# Fitting a minibinder to the strands and loops of acetolactate synthase

How can a small helical protein hold on to a surface where aromatic rings lie among charged side chains and exposed backbone? Covering the rings calls for nonpolar bulk, but burying a polar group without a partner costs energy. That was the problem posed by this site on acetolactate synthase from Donghicola, whose sequence here may represent just one domain.

Target: MSVVRISVFVALFGAATTAAGQEGAPTVPSGLDLSLQEVILENLPDGKVQARYRYLAPDLADAGYDRVAGDFPALCDQYALPELTGQGHDVAHIILSMSDRPVVFGDSDPEAVQFFEAFSVTDATCVWEAF

Starting 67-residue minibinder: GRTLTEEESKEISKKMHEEIRKLYLELLKEIEEKGIKNIPKEGIDYELFYFEKKKEFKKEIQELLNQ

Here is the predicted structure of the unmutated complex.
């Protein structure tokens, strides 16, 4: 039955995207206006994944790192890790970025203001890798 | 190494961002002034540059925390 392939596609589409694709902007401690620009997944040799959650924050340059520093662990614990786990991934690392303007991963924009943080996942919790 | 507090993590990461940004802008200026071509993406893409430099600084930071 050729419709079975289409039905599986529709069911996976509906189930796979309901947790993440329809949500609005995340709520973070700083109150900064953020929107998710891109998620990049990388499969690791041990079957785990590394994910990059790349956020757009138009006011980032005025906000500064001090204001937004605490947003990174909140984004990891409250948005990125739950979404990835809900999609069935076994997550090893989460990299979060904020940029004041759209920057394509792999390209550069020297005028962009960007901050980055990395987390390892231990016991279903984000562990901040400050260095 | 020991476990960092959240406040220590914020302070270290703030300094990391400041220092790596300076290095990045110096690299871009040198590339422009010298007309350097064929630079690897890791040397141009700021996210990749940031994490490569962070790895280099990790050893230095761990030594300071252990002294």
């Amino acid at each position: 039955m050729s419709v079975v392939r289409i039905s599986v596609f529709v069911a996976l589409f509906g189930a796979a995207t309901t947790a993440a694709g329809q949500e609005g902007a995340p709520t973070v401690p700083s109150g900064l206006d953020l929107s998710l620009q891109e998620v990049i997944l990388e499969n690791l040799p041990d079957g785990k994944v590394q994910a990059r959650y790349r956020y757009l924050a138009p006011d980032l340059a005025d906000a500064g790192y001090d204001r937004v520093a605490g947003d990174f662990p909140a984004l990891c614990d409250q948005y990125a890790l739950p979404e990835l786990t809900g999609q069935g991934h076994d997550v090893a690392h989460i990299i979060l970025s904020m940029s004041d303007r759209p920057v394509v991963f792999g390209d550069s924009d020297p005028e962009a203001v960007q901050f980055f943080e990395a987390f390892s996942v231990t016991d279903a919790t984000c562990v901040w890798e400050a260095f | 190494g020991r476990t960092l507090t959240e406040e220590e993590s914020k302070e270290i990461s703030k300094k990391m961002h400041e220092e790596i940004r300076k290095l990045y802008l110096e690299l871009l200026k040198e590339i422009e002034e010298k007309g350097i071509k064929n630079i690897p993406k890791e040397g141009i893409d700021y996210e990749l540059f940031y994490f490569e430099k962070k790895k280099e600084f990790k050893k230095e930071i761990q030594e300071l925390l252990n002294q």

All structures and outcomes were computed by evaluating modeled interfaces, and none was measured.

The binder's first helix ran past target Y65, D66 and W128 toward P110. A connecting loop lay against target G106 and D107, and the second helix crossed the strands bearing R52, R54, I95 and F116. Both helices met target F131. A script chose the mutations, applying each set to the running best, initially the starting design.

## The first helix

The predicted effect of K10→M + K14→N + Q62→V on binding was negative. Binder M10 and V62 kept their predecessors' packing, but N14 traded a salt bridge with target D66 for a hydrogen bond. Losing that charge pair was a plausible cause.

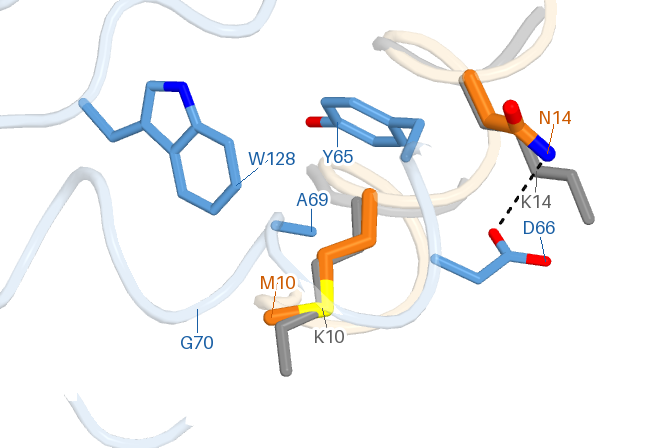
K10→M and K14→N near target Y65, D66, A69 and W128, with old side chains gray, new ones orange and target residues blue. These views use one predicted model apiece and draw its polar contacts as dashes; some don't hold up in repeat predictions, and the text doesn't count them.

I12→Y + K14→A + Y24→T rendered the binder much less sticky toward the target in the model, and no reliable pose emerged. Binder I12 had rested against target A130 and F131, where tyrosine may have been too bulky, and alanine could not replace K14's salt bridge to target D66.

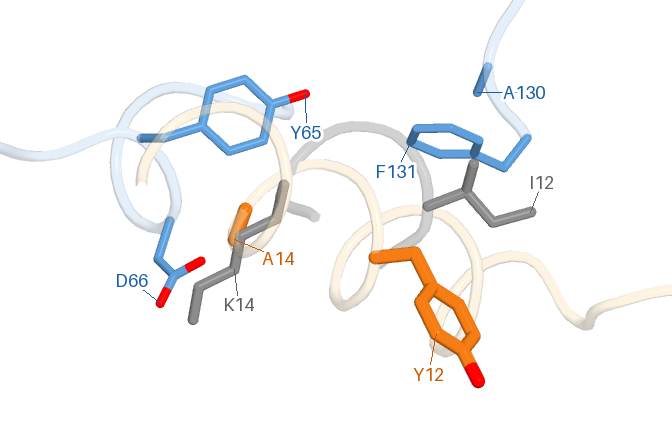
K14→A and I12→Y near target Y65, D66, A130 and F131.

## The connecting loop and the strand face

Modeling suggested that, upon K41→L + Y46→P + E52→K, the binder gained affinity. Binder L41 packed against target G106, giving up lysine's salt bridge to D107. Binder P46 kept tyrosine's contact with target F116 but lost Q114, while position 52 still had no steady partner. Elsewhere, binder L25 picked up target P110.

Proline often suits the start of a helix and may have steadied this one, though no mutation was tested alone. This design became the running best, carrying all three forward.

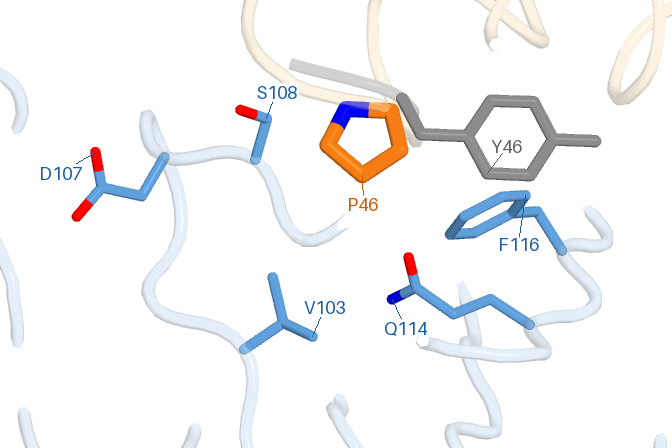
Y46→P near target D107, S108, Q114 and F116.

For the mutant S9→V + L25→A + E47→D, predicted binding diminished. Binder E47 had formed salt bridges with target R52 and R54, whereas the shorter aspartate reached only R52, suggesting that length mattered as well as charge. Binder A25 also let go of target P110, and V9 exchanged target F131 for A130.

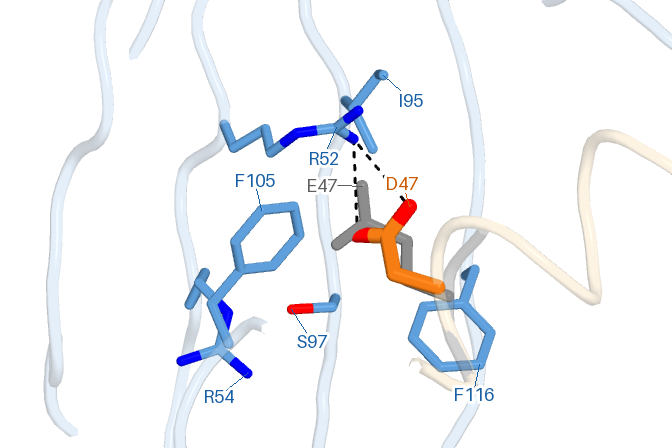
E47→D near target R52, R54, I95 and F116.

The sequence containing T3→E + H17→Q + F51→E + K52→E was predicted to bind far more loosely. Binder Q17 kept histidine's contacts and added a hydrogen bond to target E117. Binder E51 formed a salt bridge with target R52 but abandoned phenylalanine's packing across I95, F116, E117 and A118. The new polar contacts apparently could not make up for that ring.

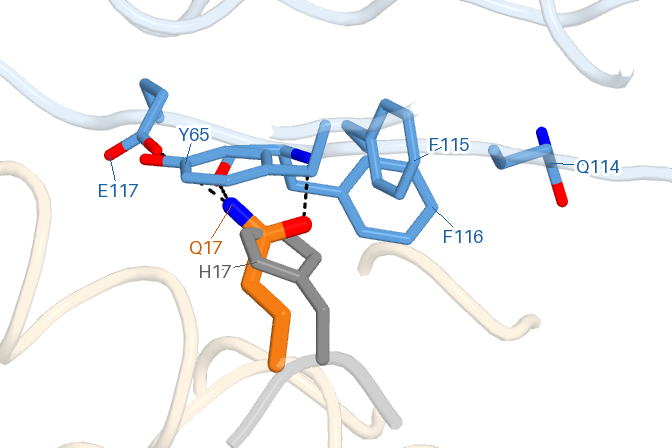
H17→Q near target Y65, F115, F116 and E117.

With K14→L + R21→K + I44→K + F51→Y, the binder was expected to bind much less avidly, and its placement was uncertain. Leucine removed the charge facing target D66, and tyrosine brought a hydroxyl to a largely nonpolar patch. Binder R21 had hydrogen-bonded to the backbone of target P110 and A112, a span that lysine's single amino group might struggle to cover.

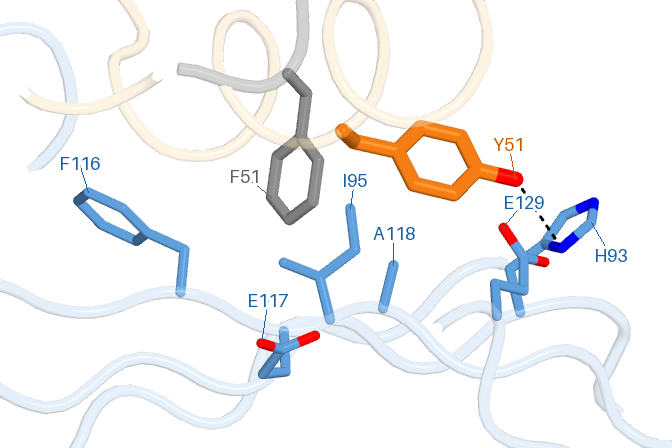
F51→Y near target I95, F116, E117 and A118.

## Polar partners along both helices

The computed effect of S13→D + R21→K + P46→Y was strongly negative, with no dependable pose. Binder S13 had hydrogen-bonded to target Y65 and E117, so aspartate risked repulsion from the latter. The design also gave up the binder's backbone-binding arginine and its newly acquired proline.

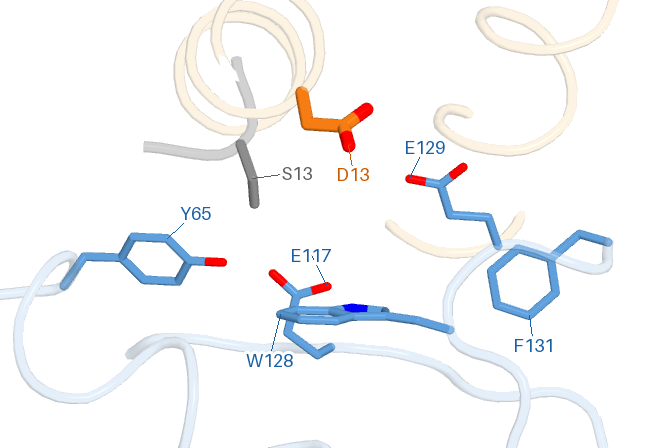
S13→D near target Y65, E117 and W128.

L4→E + K10→Y + L25→F + E47→A left the modeled binder far less sticky. Binder A47 still touched target F116 but lost the salt bridges to R52 and R54, and binder E4 came away from target F131. The new rings at binder positions 10 and 25 added target A69 and D109, respectively, seemingly too little compensation.

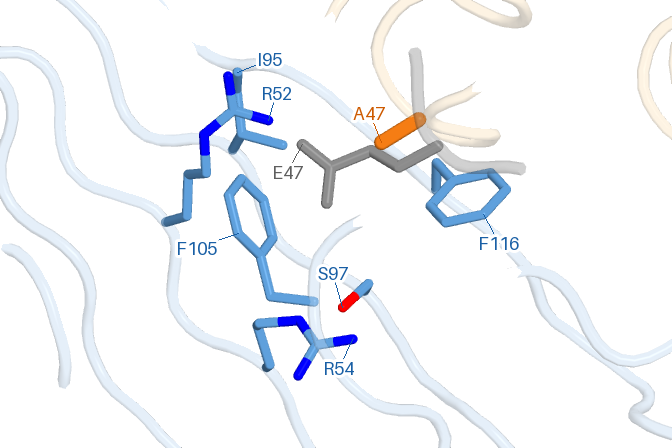
E47→A near target R52, R54 and F116.

Modeling indicated that, with L4→K + L25→Q + E47→L + L48→I, the binder lost much of its affinity. No trustworthy pose was found. Polar residues replaced the leucines covering target F131 and P110, while a leucine replaced the acid facing target R52 and R54, probably mismatching both kinds of surface.

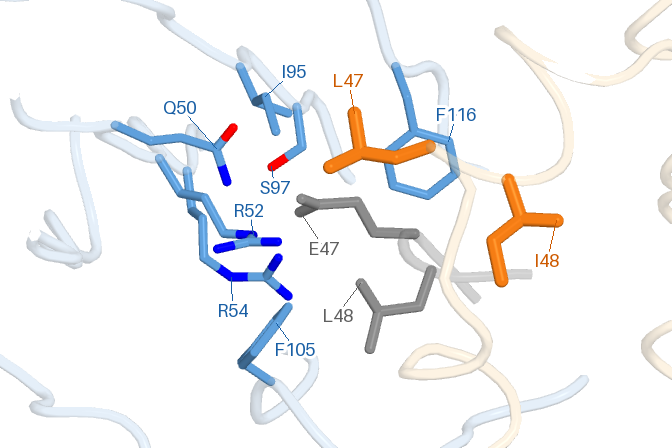
E47→L and L48→I, overlaid on the earlier pose, near target R52, R54, I95 and F105.

In the mutant G1→S + S13→A + P46→Y + F51→E, computed binding was reduced. Binder A13 gave up serine's hydrogen bonds but packed against target Y65 and W128, and binder Y46 regained target Q114. Binder E51 again swapped broad packing for a salt bridge to target R52, making it a likely contributor.

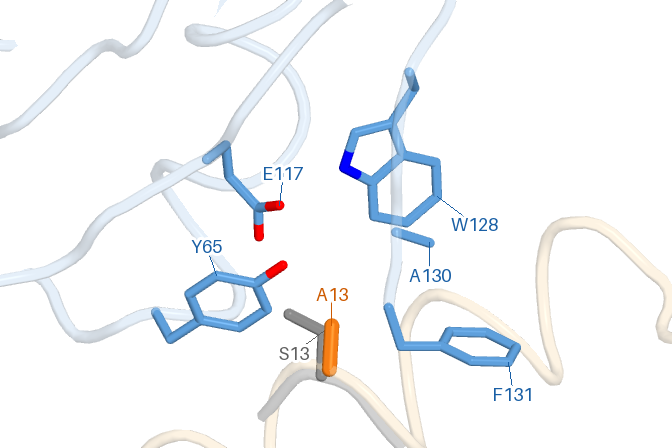
S13→A near target Y65, E117, W128 and F131.

The sequence carrying S9→Q + K14→R + E47→Q + L48→K bound more loosely in the prediction. Binder R14 preserved the salt bridge to target D66. Binder Q47, similar to glutamate in size but neutral, lost those to target R52 and R54, pointing to a need for charge. Binder K48 also left target F105, and Q9 left target W128 and F131.

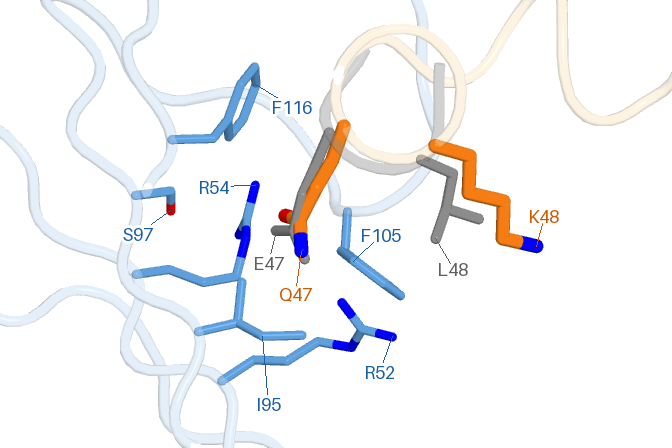
E47→Q and L48→K near target R52, R54, F105 and F116.

## Around target F116 and the neighboring loop

With R21→K + L41→F + P46→E, the binder may well bind far less avidly, according to a model that could not place it confidently. Glutamate put a charge where proline had met target F116, and phenylalanine enlarged the side chain beside target G106. Losing binder R21 was again a suspect.

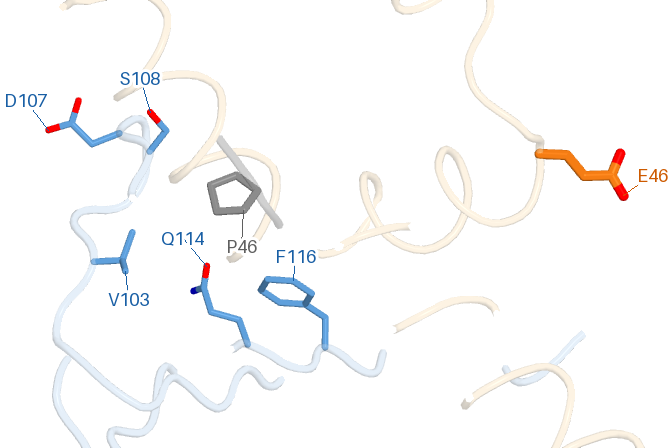
P46→E, overlaid on the earlier pose, near target D107, Q114 and F116.

The predicted effect of K14→H + P46→W + F51→I was sharply negative, and the pose was unresolved. Histidine, shorter than lysine and mostly neutral, was probably a poor partner for target D66. Both mutations on the second helix reshaped the surface facing target F116, adding a large ring and removing another.

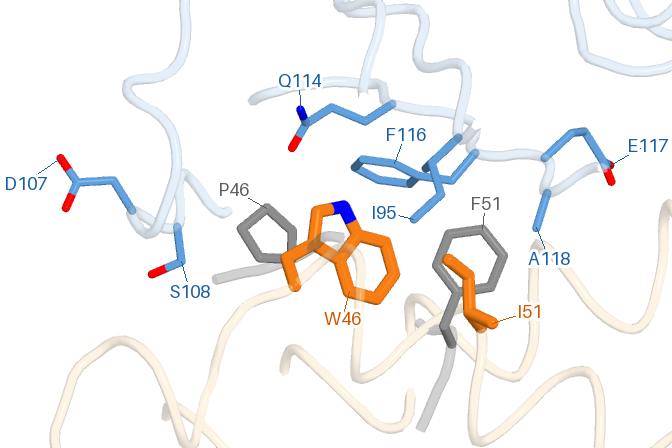
F51→I and P46→W near target I95, Q114, F116 and A118.

R21→K + D45→Y + F51→E made the binder much less sticky by the model's estimate, leaving no convincing pose. Binder D45 had packed against target F105 and G106 and hydrogen-bonded to the G106 backbone. Tyrosine may have disturbed that fit, but both accompanying mutations had already appeared in weaker designs.

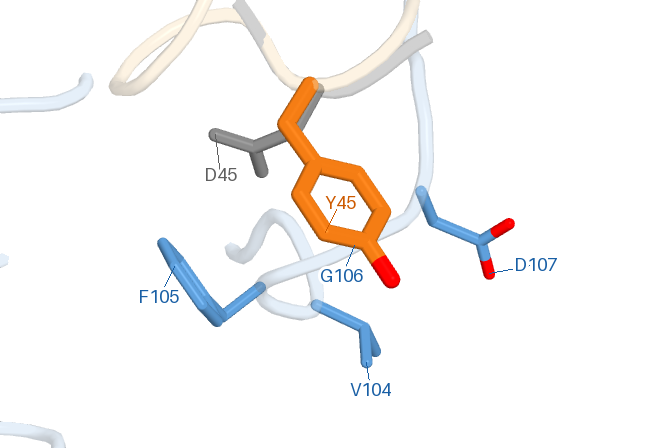
D45→Y, overlaid on the earlier pose, near target F105, G106 and D107.

Modeling suggested that, after L41→V + E47→W + K58→P, affinity fell steeply, with no reliable placement. Tryptophan removed the acid paired with target R52 and R54. Binder K58 had packed against target F131 from well within the second helix, where proline could have disrupted the backbone.

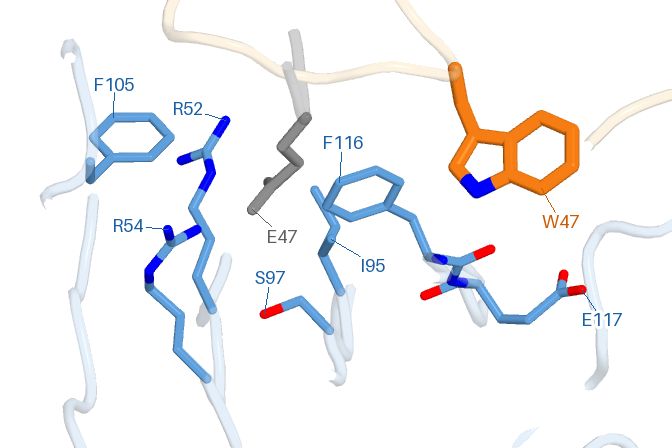
E47→W, overlaid on the earlier pose, near target R52, R54 and F116.

For the mutant I44→M + P46→F + F51→L, predicted binding was greatly diminished. Binder L51 retained only target I95, suggesting that a nonpolar side chain needed phenylalanine's shape to cover this patch. Binder F46 reached target Q114 as well as F116, while binder M44 merely grazed the target loop where isoleucine had packed against D107.

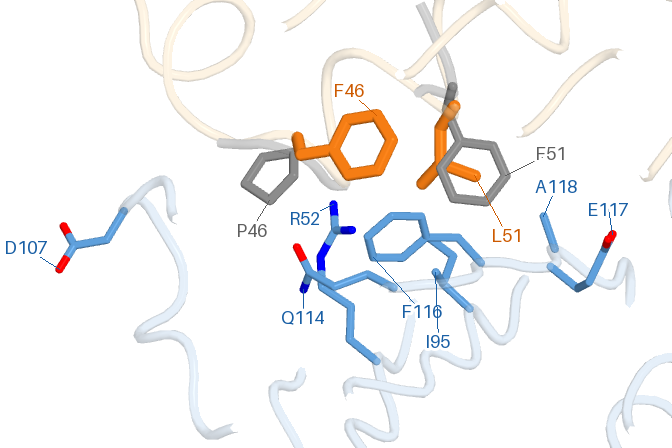
F51→L and P46→F near target I95, Q114, F116 and A118.

## Around target Y65 and E117

The sequence containing S13→N + H17→Y + Y50→F was computed to bind much more loosely. Binder N13 kept serine's hydrogen bonds, and F50 stayed on target F116. Binder Y17, however, lost target Y65 and shifted its backbone hydrogen bond from target F116 to Q114. Binder S9 and K10 both left target W128, so the larger side chains may have displaced the first helix.

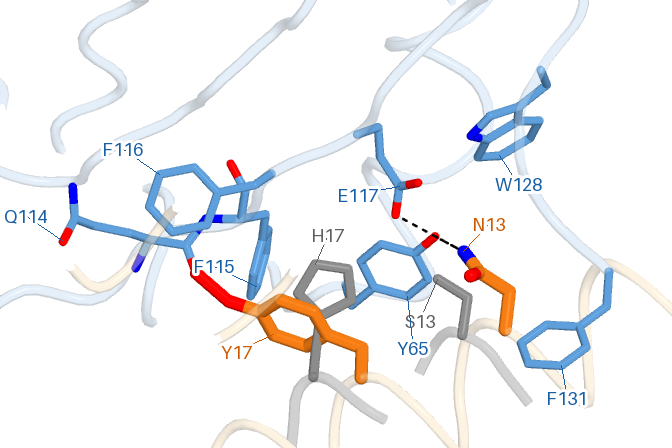
H17→Y and S13→N near target Y65, Q114, F116, E117 and W128.

With R21→S + L28→F + K54→M, the binder was expected to bind far less avidly, and no pose was dependable. Serine was probably too short for arginine's bonds to the target backbone. Methionine could not reproduce binder K54's salt bridge to target E117 or its hydrogen bonds to the backbone of target E129 and A130.

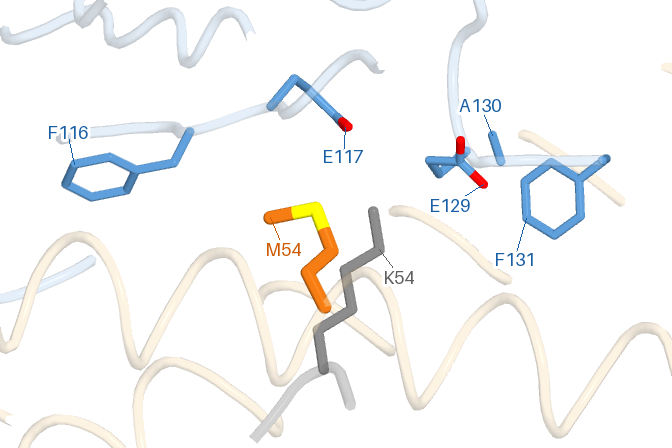
K54→M near target E117, E129, A130 and F131.

The predicted effect of S13→A + E30→L + G43→V + I44→Y on binding was positive. Binder A13 exchanged serine's hydrogen bonds for packing against target Y65, W128 and F131, a cluster of rings that plausibly suited a methyl group. Binder Y44 kept target D107 and added S108, which also gained a hydrogen bond from binder Y24. Binder L30 and V43 made no steady target contact.

S13→A had also appeared in a weaker design, alongside F51→E, so the gain could not be assigned to alanine alone. All four mutations were kept in the new running best.

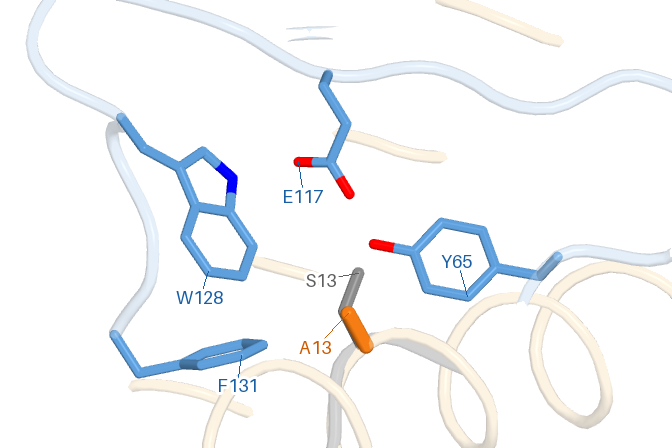
S13→A near target Y65, E117, W128 and F131.

## What this surface asks of a binder

The best design overall combined K41→L + Y46→P + E52→K with S13→A + E30→L + G43→V + I44→Y. It had a confidently modeled interface and was predicted to bind far better than the starting design.

Final sequence: GRTLTEEESKEIAKKMHEEIRKLYLELLKLIEEKGIKNIPLEVYDPELFYFKKKKEFKKEIQELLNQ

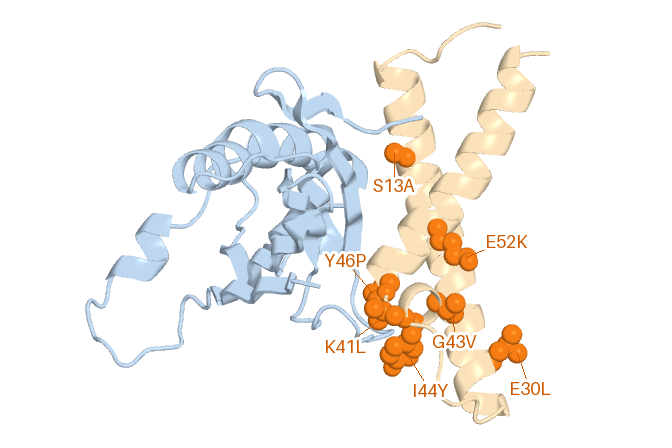
The whole final complex, with the target pale blue, the binder pale orange and side chains that differ from the start as orange spheres.

Because mutations came in groups, each positional preference is an inference. On the binder's second helix, the predictions favor phenylalanine at 51 to cover target I95, F116 and A118, glutamate at 47 to reach target R52 and R54, and lysine at 54 to meet target E117 and the nearby backbone. Every design that replaced one of these fared worse.

On the first helix, they favor a positive charge at 14 facing target D66, a small residue at 13 among the target's rings, histidine at 17 beside target Y65 and F115, and arginine at 21 for the backbone of target P110 and A112. Binder L4, L25 and L48 supply nonpolar cover for target F131, P110 and F105, respectively. Around the binder's loop, the preferred combination is L41, Y44, D45 and P46.

The predictions argue against shortening or neutralizing binder E47, swapping R21 for lysine, crowding position 13, or trading the ring of F51 for a salt bridge.